# Nanobody substitutions against a HalOD1 domain protein

The target is a HalOD1 output domain-containing protein from Halorussus, and the sequence used here may be a single domain of it.

Target sequence: MNNGRATGGGGVDWEFEVVGERPSETVVHAVSEVHECEPVELPPLNDALDPDALDDLFGETVGGQSRHGGHLVFEYADCLVTVLGGEKIRIEETD

Starting nanobody (VHH) sequence: DVQLQASGGGSVQAGGSLRLSCVASQNILSFDWMGWYRQVPGSQRERVALIRRRILMYAGSVEGRFTISRDNAKNSIYLQMNNLKPEDSAVYYCRAKLGGDYWGQGTQVTVSS

Folding the sequences together gives this model.
Amino acid sequence: MNNGRATGGGGVDWEFEVVGERPSETVVHAVSEVHECEPVELPPLNDALDPDALDDLFGETVGGQSRHGGHLVFEYADCLVTVLGGEKIRIEETD
Amino acid sequence: DVQLQASGGGSVQAGGSLRLSCVASQNILSFDWMGWYRQVPGSQRERVALIRRRILMYAGSVEGRFTISRDNAKNSIYLQMNNLKPEDSAVYYCRAKLGGDYWGQGTQVTVSS
Repeated sequence: MNNGRATGGGGVDWEFEVVGERPSETVVHAVSEVHECEPVELPPLNDALDPDALDDLFGETVGGQSRHGGHLVFEYADCLVTVLGGEKIRIEETD
Repeated sequence: DVQLQASGGGSVQAGGSLRLSCVASQNILSFDWMGWYRQVPGSQRERVALIRRRILMYAGSVEGRFTISRDNAKNSIYLQMNNLKPEDSAVYYCRAKLGGDYWGQGTQVTVSS
């Protein structure tokens, strides 16, 4: 089996927990690790969405509450990225 | 030259817990991603849990059961493995990135049903 990089149509999802980091910074570093590359090798996050808007919507809230039932899903650098309440990010590579 | 020393493996029954440790030969704050991989015979190494600054990364198969942590004063990272399953049996490797990749020797984890 040469699919050991947690990708493909039966592969595992990646879960990222963010402790006090901005979602925009987390997305870039998480996607770069999924691709096993440097962040500078990725397209700018601005090409996919406004990073400041992402941080405003899903950044850490006072009291630790996420937005109720809300999440954001977008494509970035050949990944499907899901931001859950500002504390979890899930990444699935698209082929 | 970065050297990594992994320890803490062993045998445990399903549902049990183990804690792996990895000590680096230098200050781990300078590292990019650092963490744990595992390998069963006949398969490629797979990522289990990684840490970079304040970001923790987990394979979906271990989410909620494993916790990676870091002690900067001891130049160490840890993997707390709870609710272990037979499919968690593997050789576990510590890896650190600092320009290039550095690997520790493996530590065997064996989970009996």

The site on the target combines a strand running from D13 to V19 with a helix bearing T26, H29, A30, S32, E33 and V34. Loop residues V12, E21 and E36 and strand residues K88 and R90 complete a surface that mixes charged and hydrophobic side chains.

All structures and binding effects described here come from computation, and none is measured in a laboratory. Numbering is sequential along each chain, with no antibody scheme applied. Each variant is made from, and compared with, the best design so far, called the baseline. The first baseline is the starting nanobody, which cannot be placed on the target with confidence.

## Variant 1: W33→N

The substitution W33→N, in CDR1, is predicted to improve binding. The nanobody now takes a credible pose, in which N33 just grazes target E33. So faint a contact suggests that the benefit lies in removing the bulky tryptophan, more than in anything asparagine adds. N33 is carried forward.

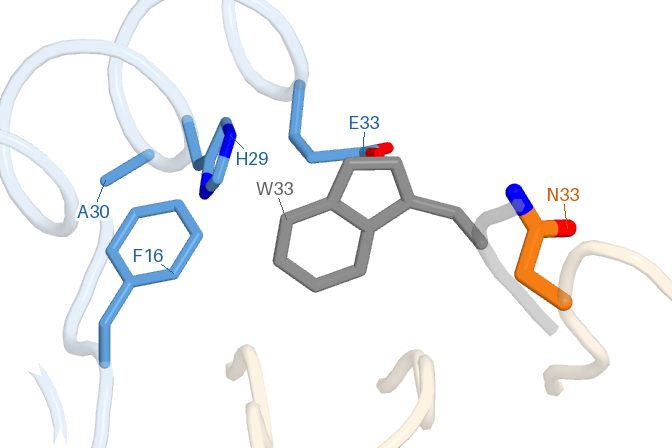
W33→N near target F16, H29, A30 and E33, with the old side chain in gray, the new one in orange and target residues in blue. In every panel, a dashed line is a polar contact in that particular model; the text counts only contacts that most of the models share.

## Variant 2: Y58→K

In CDR2, Y58→K is inferior by the score. The tyrosine forms a main-chain hydrogen bond with the backbone of target E15, whereas the lysine variant has no reliable placement. Lysine offers the same backbone groups, so the side chain probably matters too. Y58 stays.

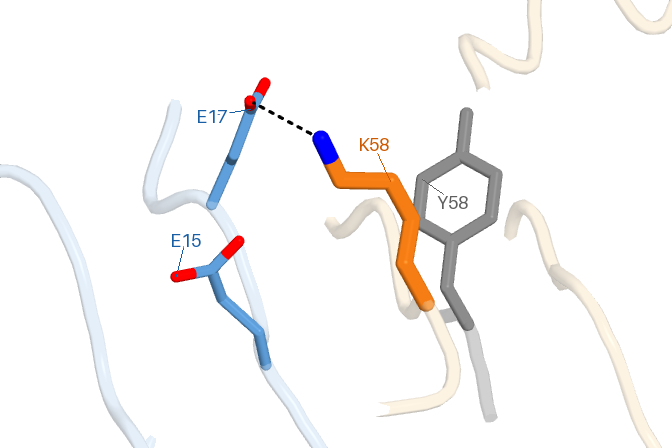
Y58→K beside target E15 and E17.

## Variant 3: R54→T

R54→T gives a design that is superior by the score. Arginine hydrogen-bonds to the backbone of target G20, while threonine bonds to the backbone of target V19 and to target E21. A compact hydroxyl-bearing residue may suit this spot, where the strand gives way to a loop, better than a long, flexible cation. This variant becomes the baseline.

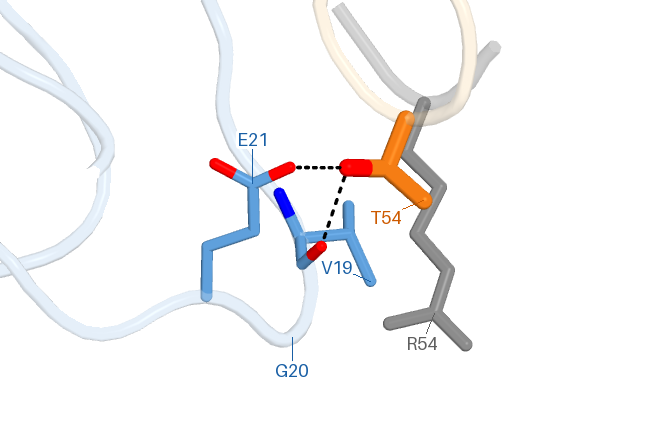
R54→T with target V19, G20 and E21.

## Variant 4: I55→L

Exchanging one isomer for another, I55→L is predicted to improve binding. Isoleucine rests against target F16 and H29, and leucine keeps both while also reaching target A30. Moving the branch point away from the backbone seems to give a better fit between strand and helix. The gain comes even though binder T54 gives up a hydrogen bond to the backbone of target V19. L55 joins N33 and T54 in the baseline.

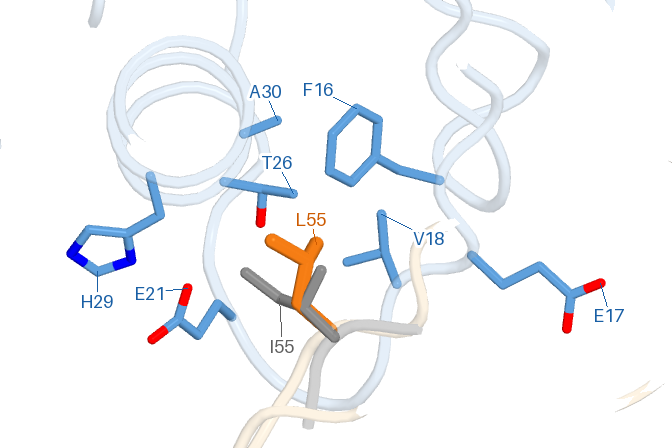
I55→L among target residues including F16, T26, H29 and A30.

## Variant 5: Y58→K

On the updated baseline, Y58→K is far inferior by the score. This time lysine has a pose and keeps the backbone bond with target E15, but the tyrosine's packing against target E17 is gone. Binder E63 also loses its salt bridge with target K88 and its contact with the like-charged target E15. The ring may therefore help position the neighboring stretch of the binder, and it is retained.

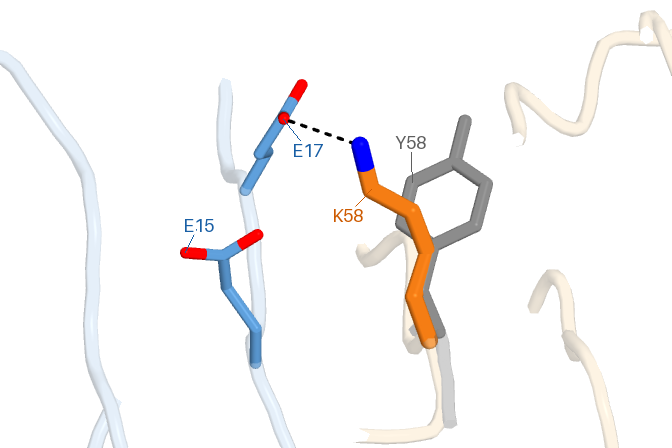
Y58→K with target E15 and E17.

## Variant 6: N33→A

N33→A is predicted to leave binding about the same. Asparagine only brushes target E33, and alanine makes no lasting contact. This supports the idea that position 33 benefits mainly from being rid of tryptophan. The baseline keeps N33.

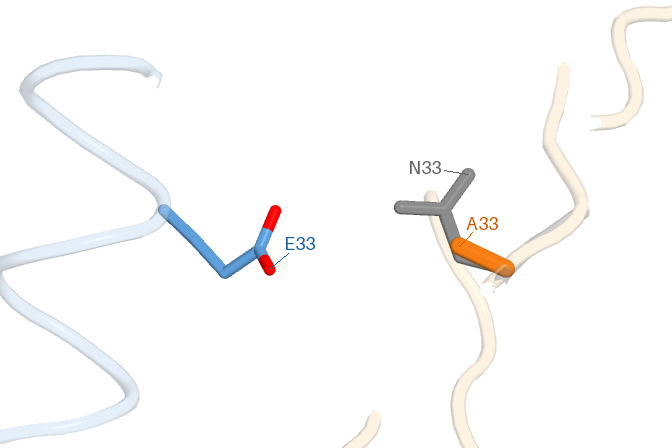
N33→A near target E33.

## Variant 7: L50→Y

The CDR2 substitution L50→Y is predicted to impair binding severely. Leucine makes only marginal contact with target E33, yet with tyrosine the nanobody no longer docks convincingly. The larger ring may crowd the interface or disturb neighboring binder residues, though the contacts do not establish a cause. L50 remains.

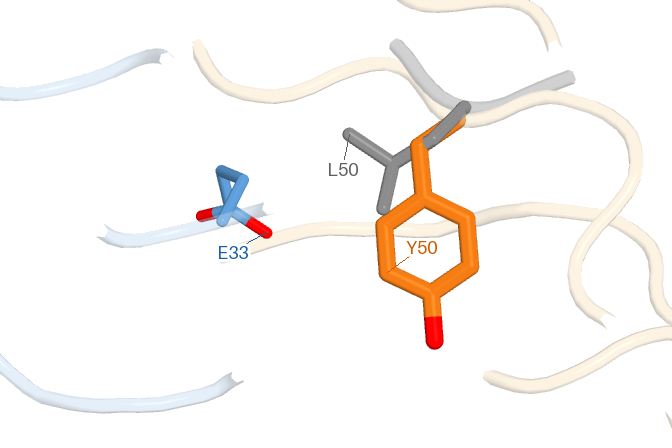
L50→Y near target E33.

## Variant 8: L50→V

By the score, L50→V is level with the baseline. Valine touches target E33 as lightly as leucine does. Elsewhere, binder T54 gains a hydrogen bond to the backbone of target V19 and binder R47 loses its salt bridge with target E36, changes that may offset each other. A smaller aliphatic residue appears acceptable here, but it is not adopted.

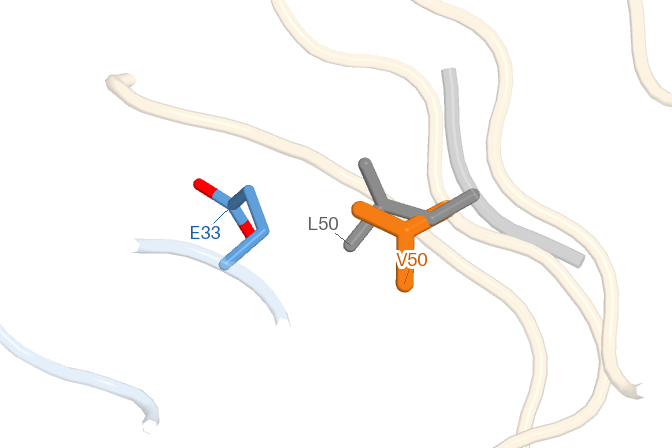
L50→V beside target E33.

## Variant 9: T54→I

T54→I is predicted to impair binding. In the baseline, threonine has a backbone-to-backbone bond with target V19, and it both hydrogen-bonds to and lies against target E21. Isoleucine retains only the packing, and binder L55 loses touch with target A30. A branched side chain with no polar group may sit poorly beside the glutamate and shift the loop. T54 is kept.

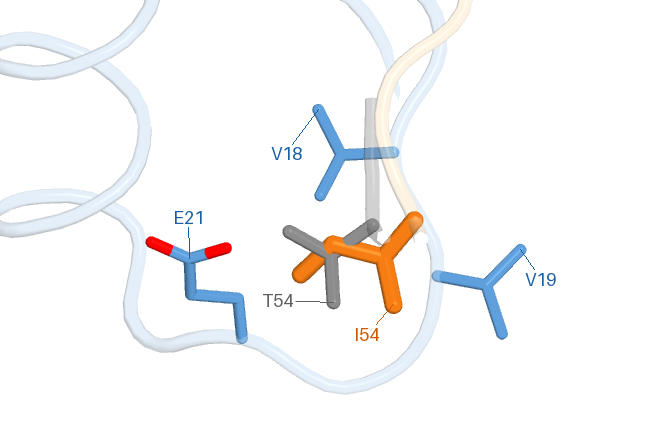
T54→I with target V18, V19 and E21.

## Variant 10: Y58→R

With Y58→R, the design is far inferior by the score. Arginine preserves the backbone bond with target E15 and adds a salt bridge to it. However, it gives up the packing against target E17 and brings a positive charge close to target K88. These costs seem to outweigh the new ion pair, a reminder to examine every neighbor of an added charge. The baseline is unchanged.

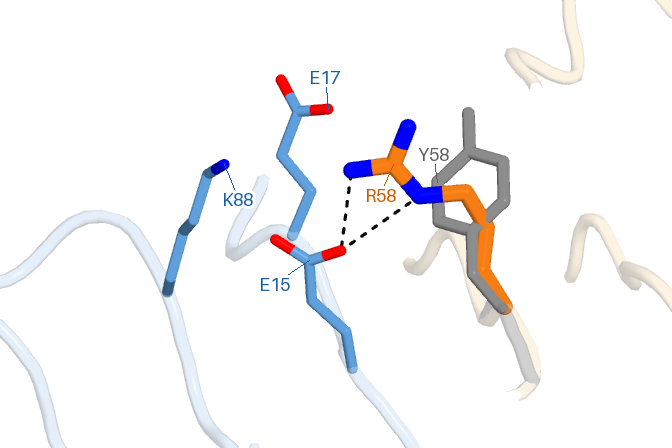
Y58→R with target E15, E17 and K88.

## Variant 11: R52→G

Removing a side chain with R52→G is predicted to impair binding. Arginine lies against target E33 and forms a salt bridge with it, while glycine has no stable contact. Binder Y58 also loses its packing against target E17. The missing ion pair is a likely cause, and glycine may additionally loosen CDR2. R52 stays.

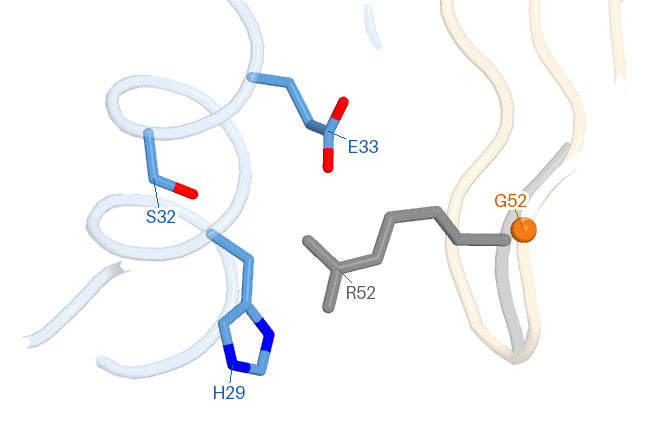
R52→G near target H29, S32 and E33.

## Variant 12: M57→K

M57→K is predicted to impair binding greatly. Methionine nestles among target W14, F16, E33 and V34, spanning strand and helix, but lysine leaves the complex without a trustworthy pose. Although the two side chains are similar in length, putting a charge in this largely hydrophobic patch is probably costly, even with a glutamate nearby. M57 is retained.

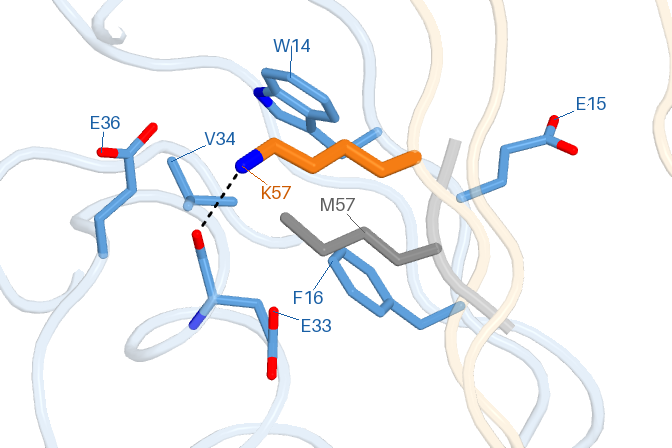
M57→K among target residues including W14, F16, E33 and V34.

## Variant 13: R52→K

The R52→K variant is comparable to the baseline by the score. Lysine keeps the salt bridge with target E33 but not arginine's packing there, and binder L55 loses contact with target A30. Set beside the glycine result, this suggests that positive charge is the main requirement at position 52. The baseline keeps arginine.

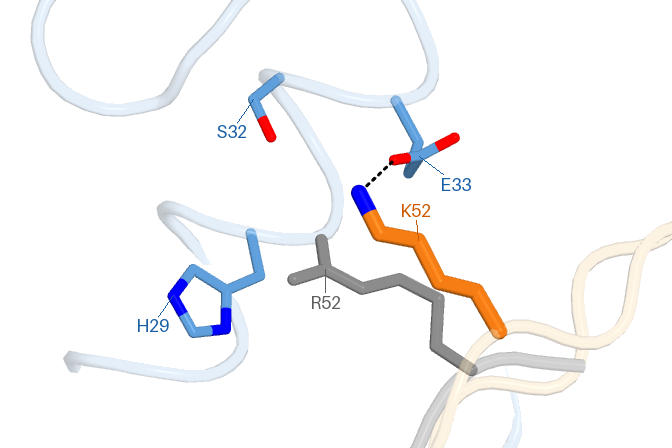
R52→K with target H29, S32 and E33.

## Variant 14: Y58→P

Y58→P is inferior by the score, and by a wide margin. Tyrosine bonds to the backbone of target E15 and leans on target E17, whereas no dependable pose emerges with proline. Proline lacks both the aromatic ring and a backbone NH, and its constrained geometry likely disrupts pairing with the strand. The substitution is discarded.

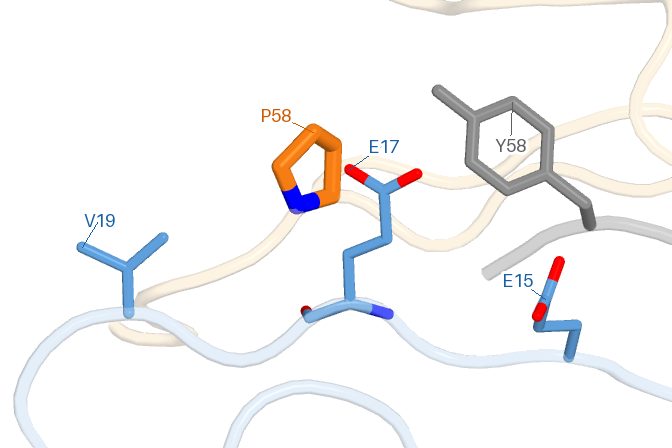
Y58→P, with the variant laid onto the earlier design's pose, near target E15, E17 and V19.

## Variant 15: T54→Y

Predicted binding is essentially unchanged by T54→Y. Tyrosine maintains the backbone bond with target V19 and the packing against target E21, but drops the hydrogen bond to E21. That bond thus appears dispensable, and the position seems to have room for a large ring. T54 remains in the baseline.

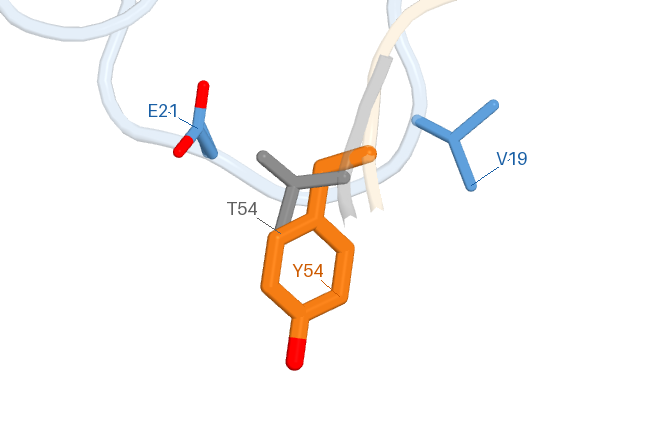
T54→Y beside target V19 and E21.

## Variant 16: T54→S

T54→S is roughly equal to the baseline by the score. Serine simply rests against target V19, without threonine's backbone bond to it or its contacts with target E21. Because serine loses the same hydrogen bonds as isoleucine at no evident cost, those bonds alone cannot explain the results at this position. Threonine is kept.

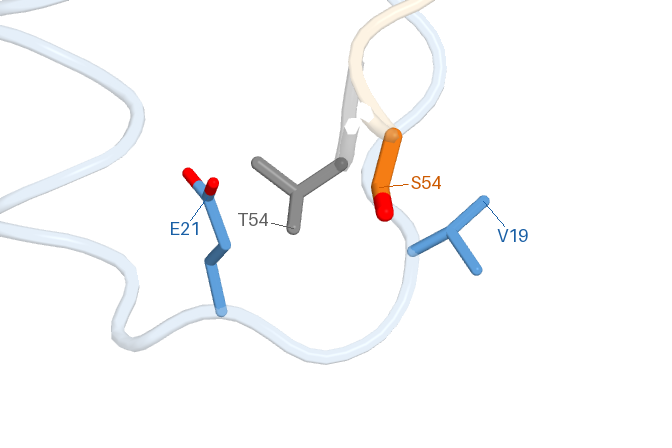
T54→S with target V19 and E21.

## Variant 17: L56→H

The substitution L56→H is predicted to impair binding. Both residues form a main-chain hydrogen bond with the backbone of target E17, but only leucine also packs against that residue. As at binder position 58, side-chain contact with this glutamate seems to add something beyond backbone pairing. L56 stays.

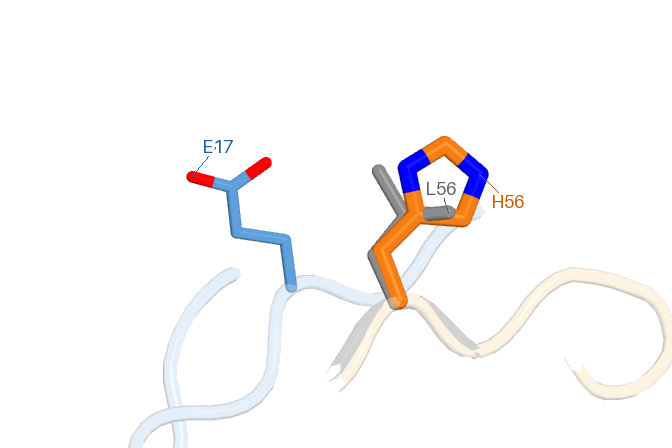
L56→H beside target E17.

## The final design

The best design overall is variant 4, which carries W33→N, R54→T and I55→L. It is far superior to the starting nanobody by the score, and its interface is predicted with moderate confidence.

Final sequence: DVQLQASGGGSVQAGGSLRLSCVASQNILSFDNMGWYRQVPGSQRERVALIRRTLLMYAGSVEGRFTISRDNAKNSIYLQMNNLKPEDSAVYYCRAKLGGDYWGQGTQVTVSS

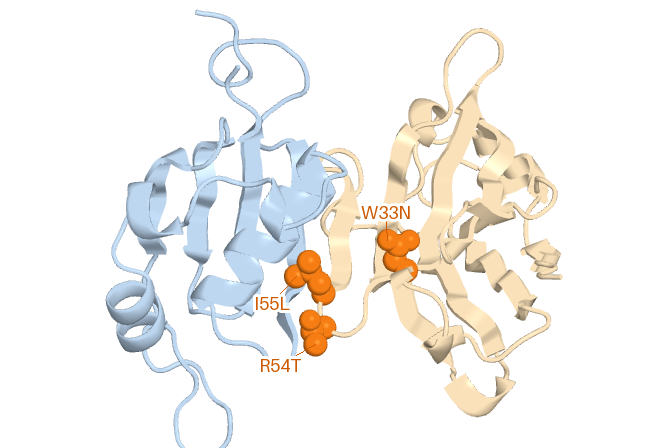
The whole final complex, with the target in pale blue, the binder in pale orange and the side chains that differ from the start as orange spheres.

## What this target wants from a binder

The predictions favor a binder that lays CDR2 along the target strand. Binder T54, L56, Y58 and framework G60 pair through their backbones with target V19, E17, E15 and D13, respectively. Between them, hydrophobic side chains cover the strand and helix: binder L55 meets target F16, H29 and A30, binder M57 fills the patch around target W14, F16 and V34, and binder A59 rests on target W14. Leucine is preferred to isoleucine at binder position 55, while leucine at 56 and tyrosine at 58 supply packing against target E17.

Charge pairs flank this core. The predictions favor arginine or lysine at binder position 52, opposite target E33. Framework residues R47 and E63 form modelled salt bridges with target E36 and K88, although no substitution tests them directly. Smaller residues suit binder position 33 (asparagine or alanine), and aliphatic ones suit 50 (leucine or valine). Position 54 accepts threonine, serine or tyrosine, all of which carry a hydroxyl, though no shared hydrogen bond accounts for the pattern.

In the binder, the predictions disfavor tryptophan at 33, glycine at 52, arginine or isoleucine at 54, and histidine at 56. They weigh most heavily against tyrosine at 50, lysine at 57, and lysine, arginine or proline at 58. Acidic as the site is, positive charge is a poor predicted trade for the packing at binder positions 57 and 58.